Editing an antibody Fv against 8054_t:CDS:1 from Ambispora

Target sequence: MTVHTILLIQKTNSRSTRTWFDYSTVALATEAIIAMHEARLTEQYPNLSHINYSVDQLLSFIDEHQEFHALVYDQNLKAYMPRDRNWVKEKVVGHLRRNLQQQNSMELDQPTKEKL

Starting Fv, numbered sequentially along each chain: VH: EVKLHQSGAELVNPGASVKISCKAPGYSFTFAYMEWVKQRPGHGLEWIGEIDVDNGDTNYNEKFKDKATFTADTSSNTAYMQLSSLTSDDSAVYYCAKNAYAYWGQGTTVTVSS VL: DIELTQSPSSMYASLGERVTITCKASQDVNGFFNWFQQKPGKSPKTLIYHAKRLNDGVPSRFSGSGSGQDYSLIISSLEFEDMGIYYCLQSLFSPFTFGGGTKLELK

This is the structural model for those sequences.
């Protein structure tokens, strides 16, 4: 089911850093947030082949932004419902949990990871 | 402060079912997941499972998957847990929690008569 | 299931003392780790979520630390109202599991 999701982001106190993104589902929006965090880590540590980060580091990425909210379409109300920073955090944590659960079940014989 | 309000205590016969409600405040839709926890004297705390209140997806502790059923009603900001086929082992205090356990309900005591 | 080994199971401490409670997970849980306090007849109250984040309304004398398999709850200066039972929780691997608890009593 499509649940149109708009991310409302402002990186710094400056309104010129305000932007938005839209996604057809909540899951795609959460994947995009995680991808933003991972892309930043890849830029910071370009010599690492594999980066392992904590849930706290992902949440800190969100908290570093002045604004980080969502609007999620509700078909029954025919309106976008506001979702605050804490909702966004819970959704990305849930997605990270699933990713790590899948990696753990696939990585029984994987090489040692580097941690940040 | 967000407070979760659970339905009142239940005294029930073996083999019956009970449905516990957990209501979040109606002003803010700030929760994404509702967690359910069982506490018995001498057995500590046990995670029963969780429900994604936005889409209804559930994740059950295997121990409880034939015992507990989660639902949510977004129009009333209420999550539910139904416990079926009750036995004396189901006598416990049951909690709901949200926001990565940042907020807990007051607990619902279920007593299954012998 | 992930086993959480919480230490100590009980302790006595004096007002103003620094208290440390530890919890070791049987696997790396990547900071999906919470601490909560429970007083008799009351629901649990979350102190720390995601290993080191202080919950709203919790006094700043509480802090969390750790990573991987090893986590700690720290009370920098014990107050009378801090008496109770403390639990840890991992929330990475299903089923989510709790520690056995630490009963904290005034010396």
């Amino acid at each position: 089911m499509t649940v149109h999701t708009i991310l409302l982001i402002q990186k710094t106190n400056s309104r010129s850093t305000r932007t938005w993104f839209d996604y057809s589902t909540v899951a795609l929006a959460t994947e995009a947030i995680i991808a933003m965090h991972e892309a930043r880590l890849t830029e910071q540590y370009p010599n690492l082949s594999h980066i392992n980060y904590s849930v706290d580091q992902l949440l800190s990425f969100i908290d570093e932004h002045q604004e980080f909210h969502a609007l999620v379409y509700d078909q029954n109300l025919k309106a976008y419902m506001p979702r605050d920073r804490n909702w966004v955090k819970e959704k990305v944590v849930g997605h990270l949990r699933r990713n790590l659960q899948q990696q753990n079940s696939m990585e029984l014989d994987q090489p040692t990871k580097e941690k940040l | 402060e967000v407070k979760l309000h659970q339905s009142g205590a239940e005294l029930v016969n073996p083999g019956a079912s009970v449905k516990i409600s957990c209501k979040a405040p109606g002003y803010s839709f700030t929760f994404a997941y509702m967690e359910w926890v069982k506490q018995r004297p001498g057995h500590g705390l046990e995670w029963i499972g969780e429900i994604d209140v936005d889409n209804g997806d559930t994740n059950y502790n295997e121990k409880f998957k034939d015992k507990a059923t989660f639902t949510a009603d977004t129009s009333s900001n209420t999550a539910y847990m139904q416990l079926s086929s009750l036995t004396s082992d189901d006598s416990a205090v049951y909690y709901c929690a949200k926001n990565a356990y940042a907020y807990w309900g007051q607990g619902t005591t279920v007593t299954v008569s012998s | 299931d992930i086993e959480l080994t919480q230490s100590p199971s009980s302790m006595y401490a004096s007002l103003g003392e620094r208290v440390t409670i530890t919890c070791k997970a049987s696997q790396d849980v990547n900071g999906f780790f919470n601490w909560f306090q429970q007083k008799p007849g009351k629901s649990p109250k979350t102190l720390i979520y995601h290993a080191k984040r202080l919950n709203d309304g919790v006094p700043s004398r509480f802090s969390g630390s750790g990573s991987g398999q090893d986590y700690s709850l720290i009370i920098s200066s014990l107050e009378f109202e801090d008496m109770g039972i403390y639990y840890c929780l991992q929330s990475l691997f299903s089923p989510f599991t709790f520690g056995g608890g630490t009963k904290l009593e005034l010396k």

All structures and binding outcomes here are computed, and none has been measured.

What happens when heavy-chain Asp54 goes to Glu and light-chain Leu92 to His?

Result: Predicted affinity falls sharply. Asp54 forms salt bridges with target Arg83 and Lys91, while Leu92 rests against target Arg97 and Leu100. The mutant has no reliable bound structure, so either the longer acid or the more polar ring could be responsible.

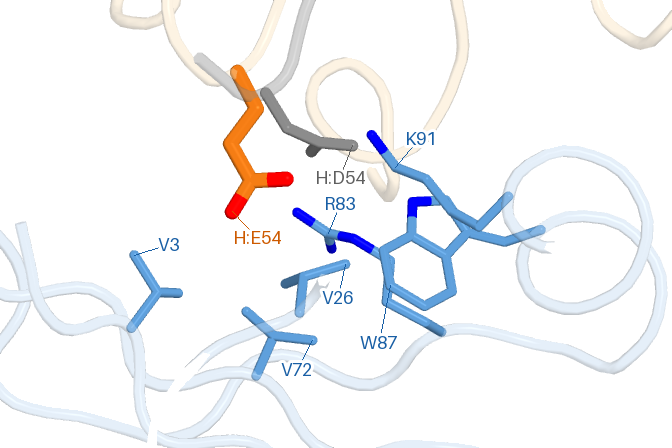
Heavy-chain Asp54 to Glu, overlaid near target Arg83, Trp87 and Lys91, with the old side chain gray, the new orange and target residues blue. Here and below, any dashes link polar atoms that lie close in one sampled model; only those that persist from model to model count as bonds in the text.

How does the starting design take heavy-chain Tyr33 to Leu with light-chain Leu92 to Arg?

Result: This is expected to be a much weaker binder. Tyr33 lies against target Glu90 and Gly94, and Leu offers less surface. Arg92 would bring positive charge beside target Arg97, a possible repulsion, though the model cannot place the complex with confidence.

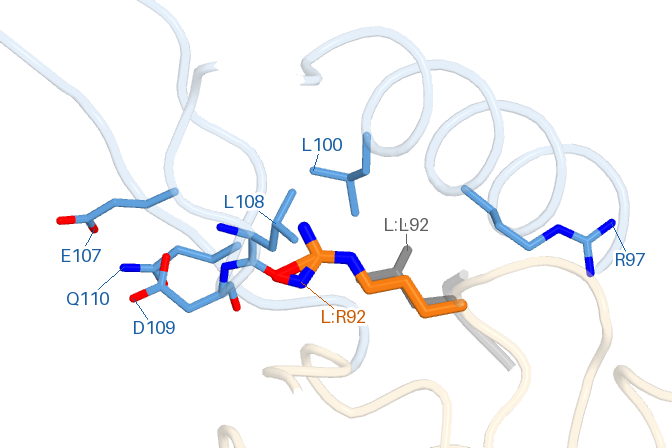
Light-chain Leu92 to Arg near target Arg97 and Leu100.

What about heavy-chain Tyr33 to Pro, with light-chain Asn30 to Asp and Phe93 to Val?

Result: The edits are expected to reduce affinity greatly. Light-chain Asn30 hydrogen-bonds to the target backbone at Tyr53 and Val55, and Phe93 covers target Gln101 and Asn104. No dependable pose emerges, perhaps because two rings are gone and Asp lacks the amide's hydrogen-bond donor.

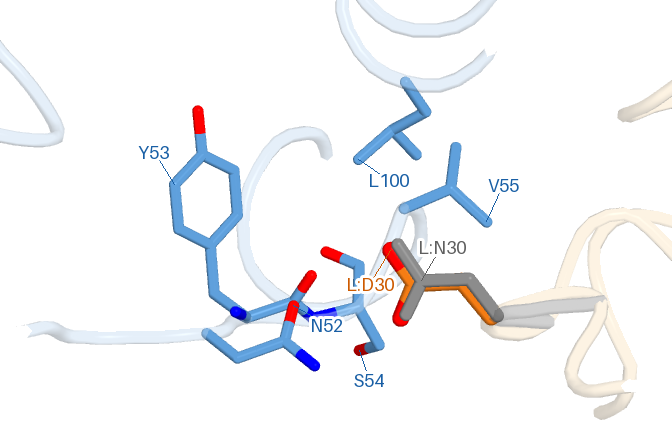
Light-chain Asn30 to Asp, overlaid near target Tyr53, Val55 and Leu100.

Suppose heavy-chain Ala32 goes to Tyr and Asp52 to Gln, and light-chain Arg53 to Gln?

Result: Predicted affinity falls. Tyr32 gives up alanine's contact with target Lys91 and only grazes Glu90. Both heavy-chain salt bridges to Lys91, from Asp52 and the unedited Asp54, disappear. Gln53 still touches target Leu59 but loses arginine's bridges to Asp56 and Asp63, so charge pairing probably matters on both chains.

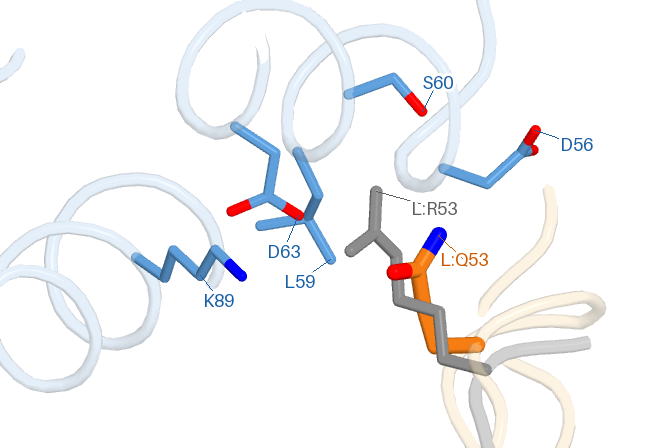
Light-chain Arg53 to Gln near target Asp56, Leu59, Ser60 and Asp63.

What follows from heavy-chain Ala32 to Gly and Asp52 to Glu, plus light-chain Phe32 to Ser and Arg53 to Thr?

Result: A far weaker binder is expected. Phe32 sits among target Val55, Val93, Leu96, Arg97 and Leu100, a largely hydrophobic patch that Ser could hardly fill. Thr53 also removes the charge facing the target's aspartates. With the binding mode uncertain, these remain inferences.

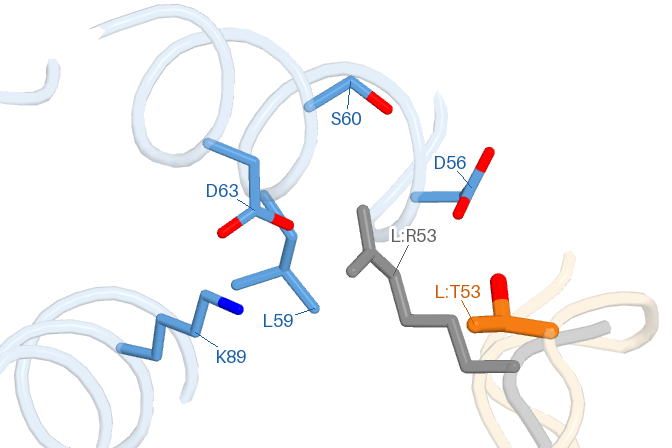
Light-chain Arg53 to Thr, overlaid near target Asp56, Leu59 and Asp63.

How does heavy-chain Asp54 to Tyr fare alongside light-chain Asp28 to Tyr, Phe32 to Gln and Ser91 to Gln?

Result: Predicted affinity drops steeply, and no trustworthy complex forms. Asp28 has no lasting target contact, and Ser91 bonds to target Arg97 through its backbone. The likelier costs are losing the charge of Asp54 and putting a polar amide where Phe32 meets hydrophobic side chains.

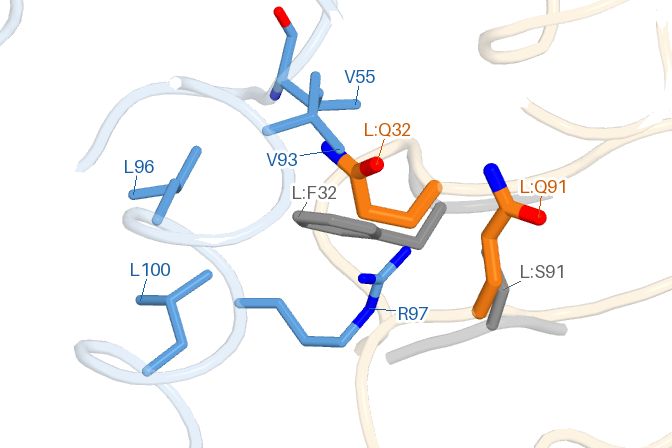
Light-chain Phe32 to Gln and Ser91 to Gln, overlaid near target Val93, Arg97 and Leu100.

What do heavy-chain Phe29 to Ser, Ala32 to Pro and Asn99 to Tyr do together?

Result: They are expected to reduce affinity severely. Beforehand, Phe29 has no stable contact, Ala32 touches target Lys91 and Asn99 brushes target Glu90. The mutant cannot be positioned reliably, and these modest contacts do not explain why. The starting sequence remains the working design.

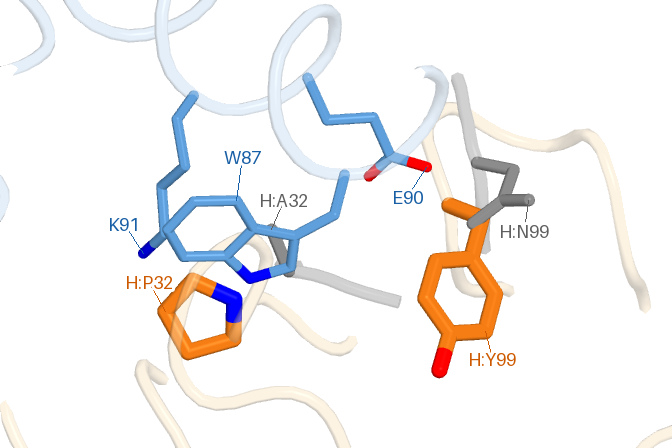
Heavy-chain Ala32 to Pro and Asn99 to Tyr, overlaid near target Trp87, Glu90 and Lys91.

And heavy-chain Ala32 to Pro paired with Thr30 to Asn?

Result: Predicted affinity rises, and this mutant becomes the working design. Pro32 extends alanine's contact with target Lys91 to Trp87 and Glu90, plausibly fitting its compact ring against that helix. Where Thr30 skims only target Trp87, Asn30 also lightly reaches Pro82, Arg83 and Asp84. Pro32 also appears in the previous mutant, so its surroundings seem to matter.

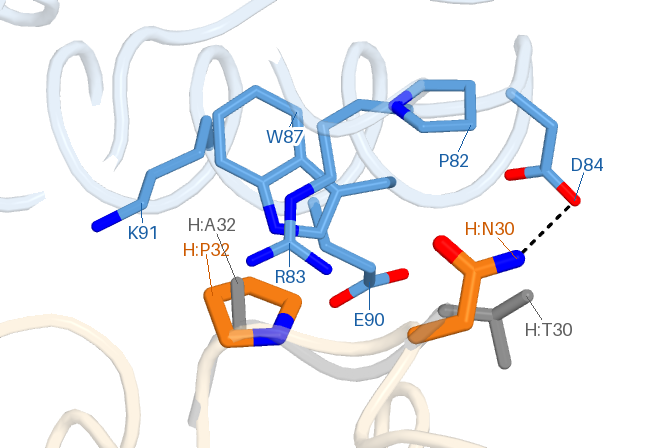
Heavy-chain Ala32 to Pro and Thr30 to Asn near target Asp84, Trp87, Glu90 and Lys91.

What comes of heavy-chain Asn99 to Tyr and Tyr101 to Phe?

Result: The mutant is expected to be a much weaker binder than the working design. Tyr99 loses asparagine's faint contact with target Glu90, and position 101 makes no steady contact either way. Heavy-chain Phe31 picks up Glu90, while light-chain Phe32 slips off target Leu100. These shifts only partly explain so large a loss.

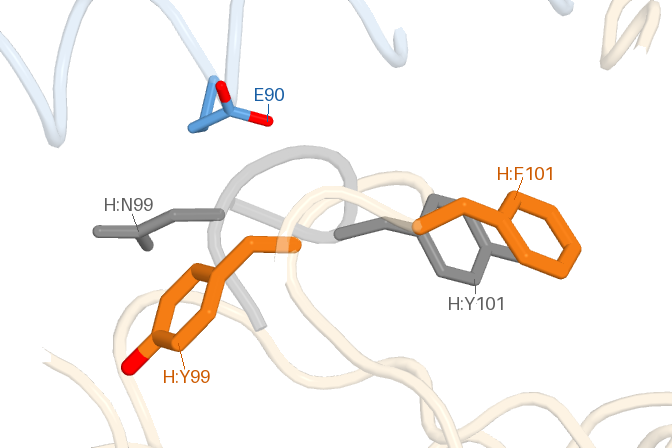
Heavy-chain Asn99 to Tyr and Tyr101 to Phe near target Glu90.

How do light-chain Asn30 to His and Leu92 to Tyr compare with the working design?

Result: Predicted affinity is far lower. Both original residues press against target Leu100, and the Leu92 backbone hydrogen-bonds to target Gln101. Two larger rings may crowd this spot, although there is no credible pose to confirm it.

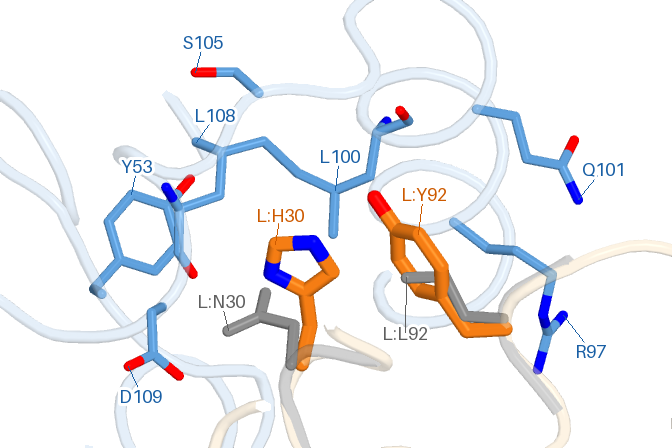
Light-chain Leu92 to Tyr and Asn30 to His, overlaid near target Tyr53, Leu100 and Gln101.

What if heavy-chain Ala100 goes to Val, with light-chain Arg53 to Tyr, Phe93 to Met and Phe96 to Val?

Result: This combination is expected to reduce affinity markedly, and its docking is unresolved. Ala100 only skirts target Glu90, so the light-chain edits seem to risk more. Tyr53 cannot form arginine's salt bridges, and the rings lying against target Gln101, Asn104 and Arg97 are removed.

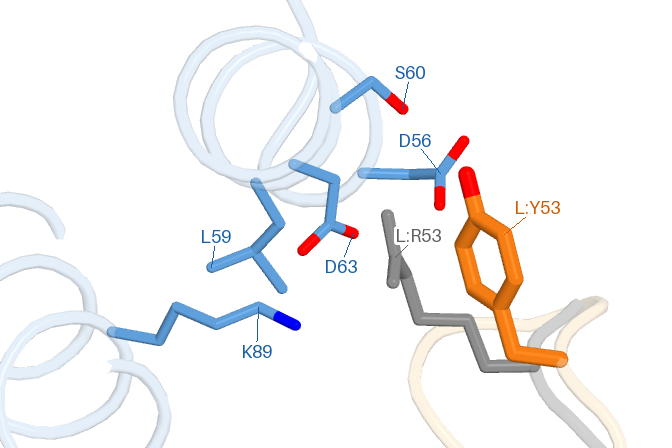
Light-chain Arg53 to Tyr, overlaid near target Asp56, Ser60 and Asp63.

What is the effect of heavy-chain Asn99 to Tyr, Ala100 to Phe and Tyr101 to Phe?

Result: A stronger binder is expected, and all three edits enter the working design. Positions 99 and 100 previously just grazed target Glu90. Now Phe100 spreads over target Lys89, Glu90 and Val93, and Tyr99 meets Glu90 and hydrogen-bonds to Asn86, while Phe101 stays clear. Only Phe100 separates this from the earlier Tyr99 and Phe101 mutant, so it makes the difference here, perhaps by anchoring the loop so that Tyr99 can engage.

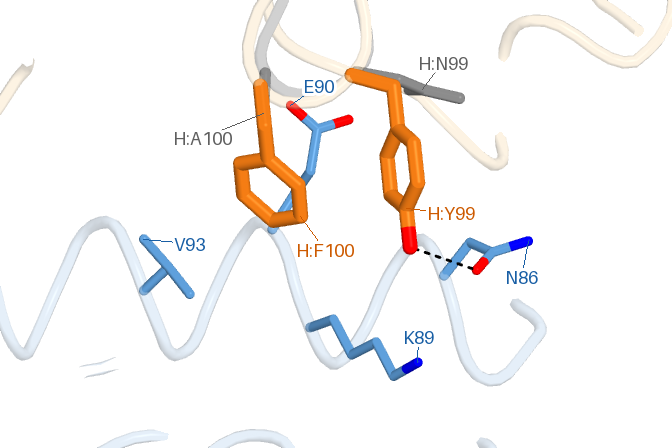
Heavy-chain Ala100 to Phe and Asn99 to Tyr near target Asn86, Lys89, Glu90 and Val93.

Where do heavy-chain Phe29 to Ile, Asn30 to Thr and Phe100 to Ala lead, together with light-chain Phe96 to Trp?

Result: Predicted affinity declines. Heavy-chain Asn30 now hydrogen-bonds to target Asp84 and Trp87, whereas Thr only brushes them. Ala100 keeps just a trace of the ring's contact, and Ile29 loses a faint one. Trp96 still meets target Arg97, which points to the heavy-chain edits as the likelier cause.

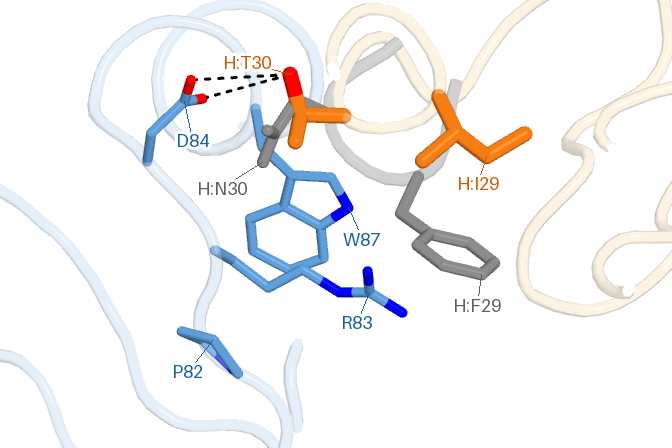
Heavy-chain Asn30 to Thr and Phe29 to Ile near target Arg83, Asp84 and Trp87.

How about heavy-chain Pro32 to Ile, Asn55 to Arg and Tyr99 to Glu, with light-chain Phe96 to Tyr?

Result: The mutant is expected to be a weaker binder. Glu99 loses tyrosine's hold on target Asn86 and puts an acid near Glu90. Ile32 adds a backbone hydrogen bond to target Glu90 but leaves Trp87, and Arg55 loses a slight touch on Lys91. New bonds to target Arg97, from light-chain Tyr96 and heavy-chain Glu50, apparently do not compensate.

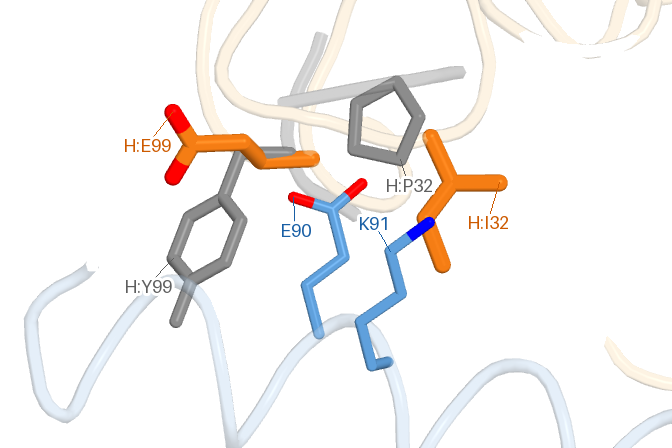
Heavy-chain Pro32 to Ile and Tyr99 to Glu, overlaid near target Glu90 and Lys91.

What results from heavy-chain Phe29 to Ser, Phe31 to Tyr, Val53 to Thr and Asp57 to Glu?

Result: The edits are expected to enhance affinity, and all four are kept. Tyr31 retains phenylalanine's packing against target Asn86 and adds a hydrogen bond, a plausible but unisolated source of the gain. Ser29, like Phe, only skims target Arg83 and Trp87, and positions 53 and 57 still make no lasting contact.

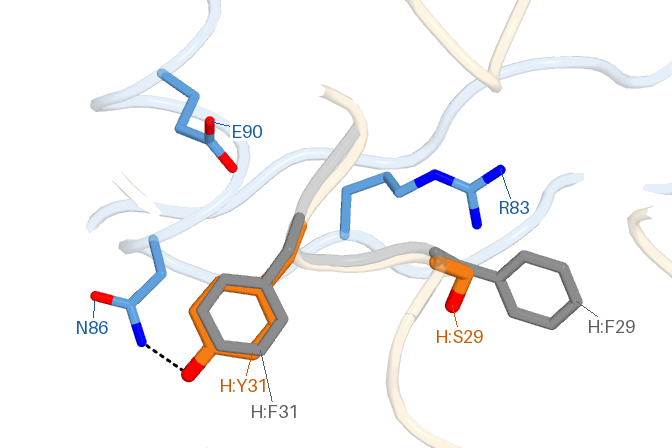
Heavy-chain Phe31 to Tyr and Phe29 to Ser near target Arg83, Asn86 and Glu90.

This working design is the best overall, with a confidently modelled interface and predicted affinity far above the start: VH: EVKLHQSGAELVNPGASVKISCKAPGYSSNYPYMEWVKQRPGHGLEWIGEIDTDNGETNYNEKFKDKATFTADTSSNTAYMQLSSLTSDDSAVYYCAKYFFAYWGQGTTVTVSS VL: DIELTQSPSSMYASLGERVTITCKASQDVNGFFNWFQQKPGKSPKTLIYHAKRLNDGVPSRFSGSGSGQDYSLIISSLEFEDMGIYYCLQSLFSPFTFGGGTKLELK

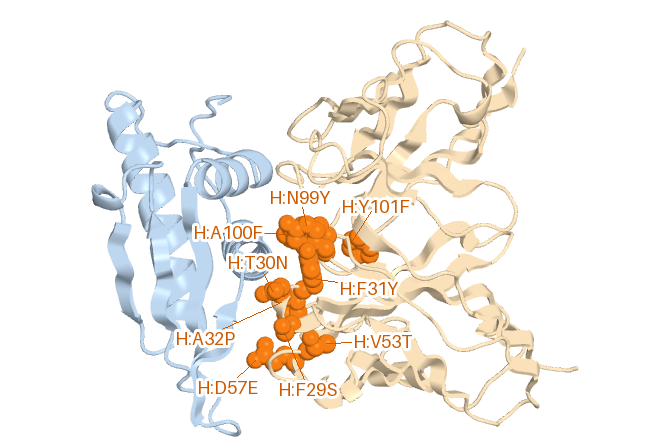
The final complex, with the target pale blue, the binder pale orange and side chains that differ from the start as orange spheres.

What does this target want from a binder?

On the heavy chain, the predictions favor an amide at 30 for target Asp84, tyrosines at 31 and 99 for Asn86, and compact Pro32 against Trp87, Glu90 and Lys91. They also favor rings at heavy-chain 33 and 100 over target Glu90, with the latter reaching Val93, and aspartates at 52 and 54 for Lys91.

On the light chain, they favor the original residues: Phe32 in the hydrophobic patch, Arg53 facing target Asp56 and Asp63, Asn30 and Leu92 beside target Leu100, and rings at 93 and 96 against target Gln101 and Arg97.

They disfavor neutralizing the salt bridges, making light-chain Phe32 polar, enlarging light-chain Leu92 or placing an acid at heavy-chain 99. Every mutant carries several edits, so most of these single-position preferences are inferred.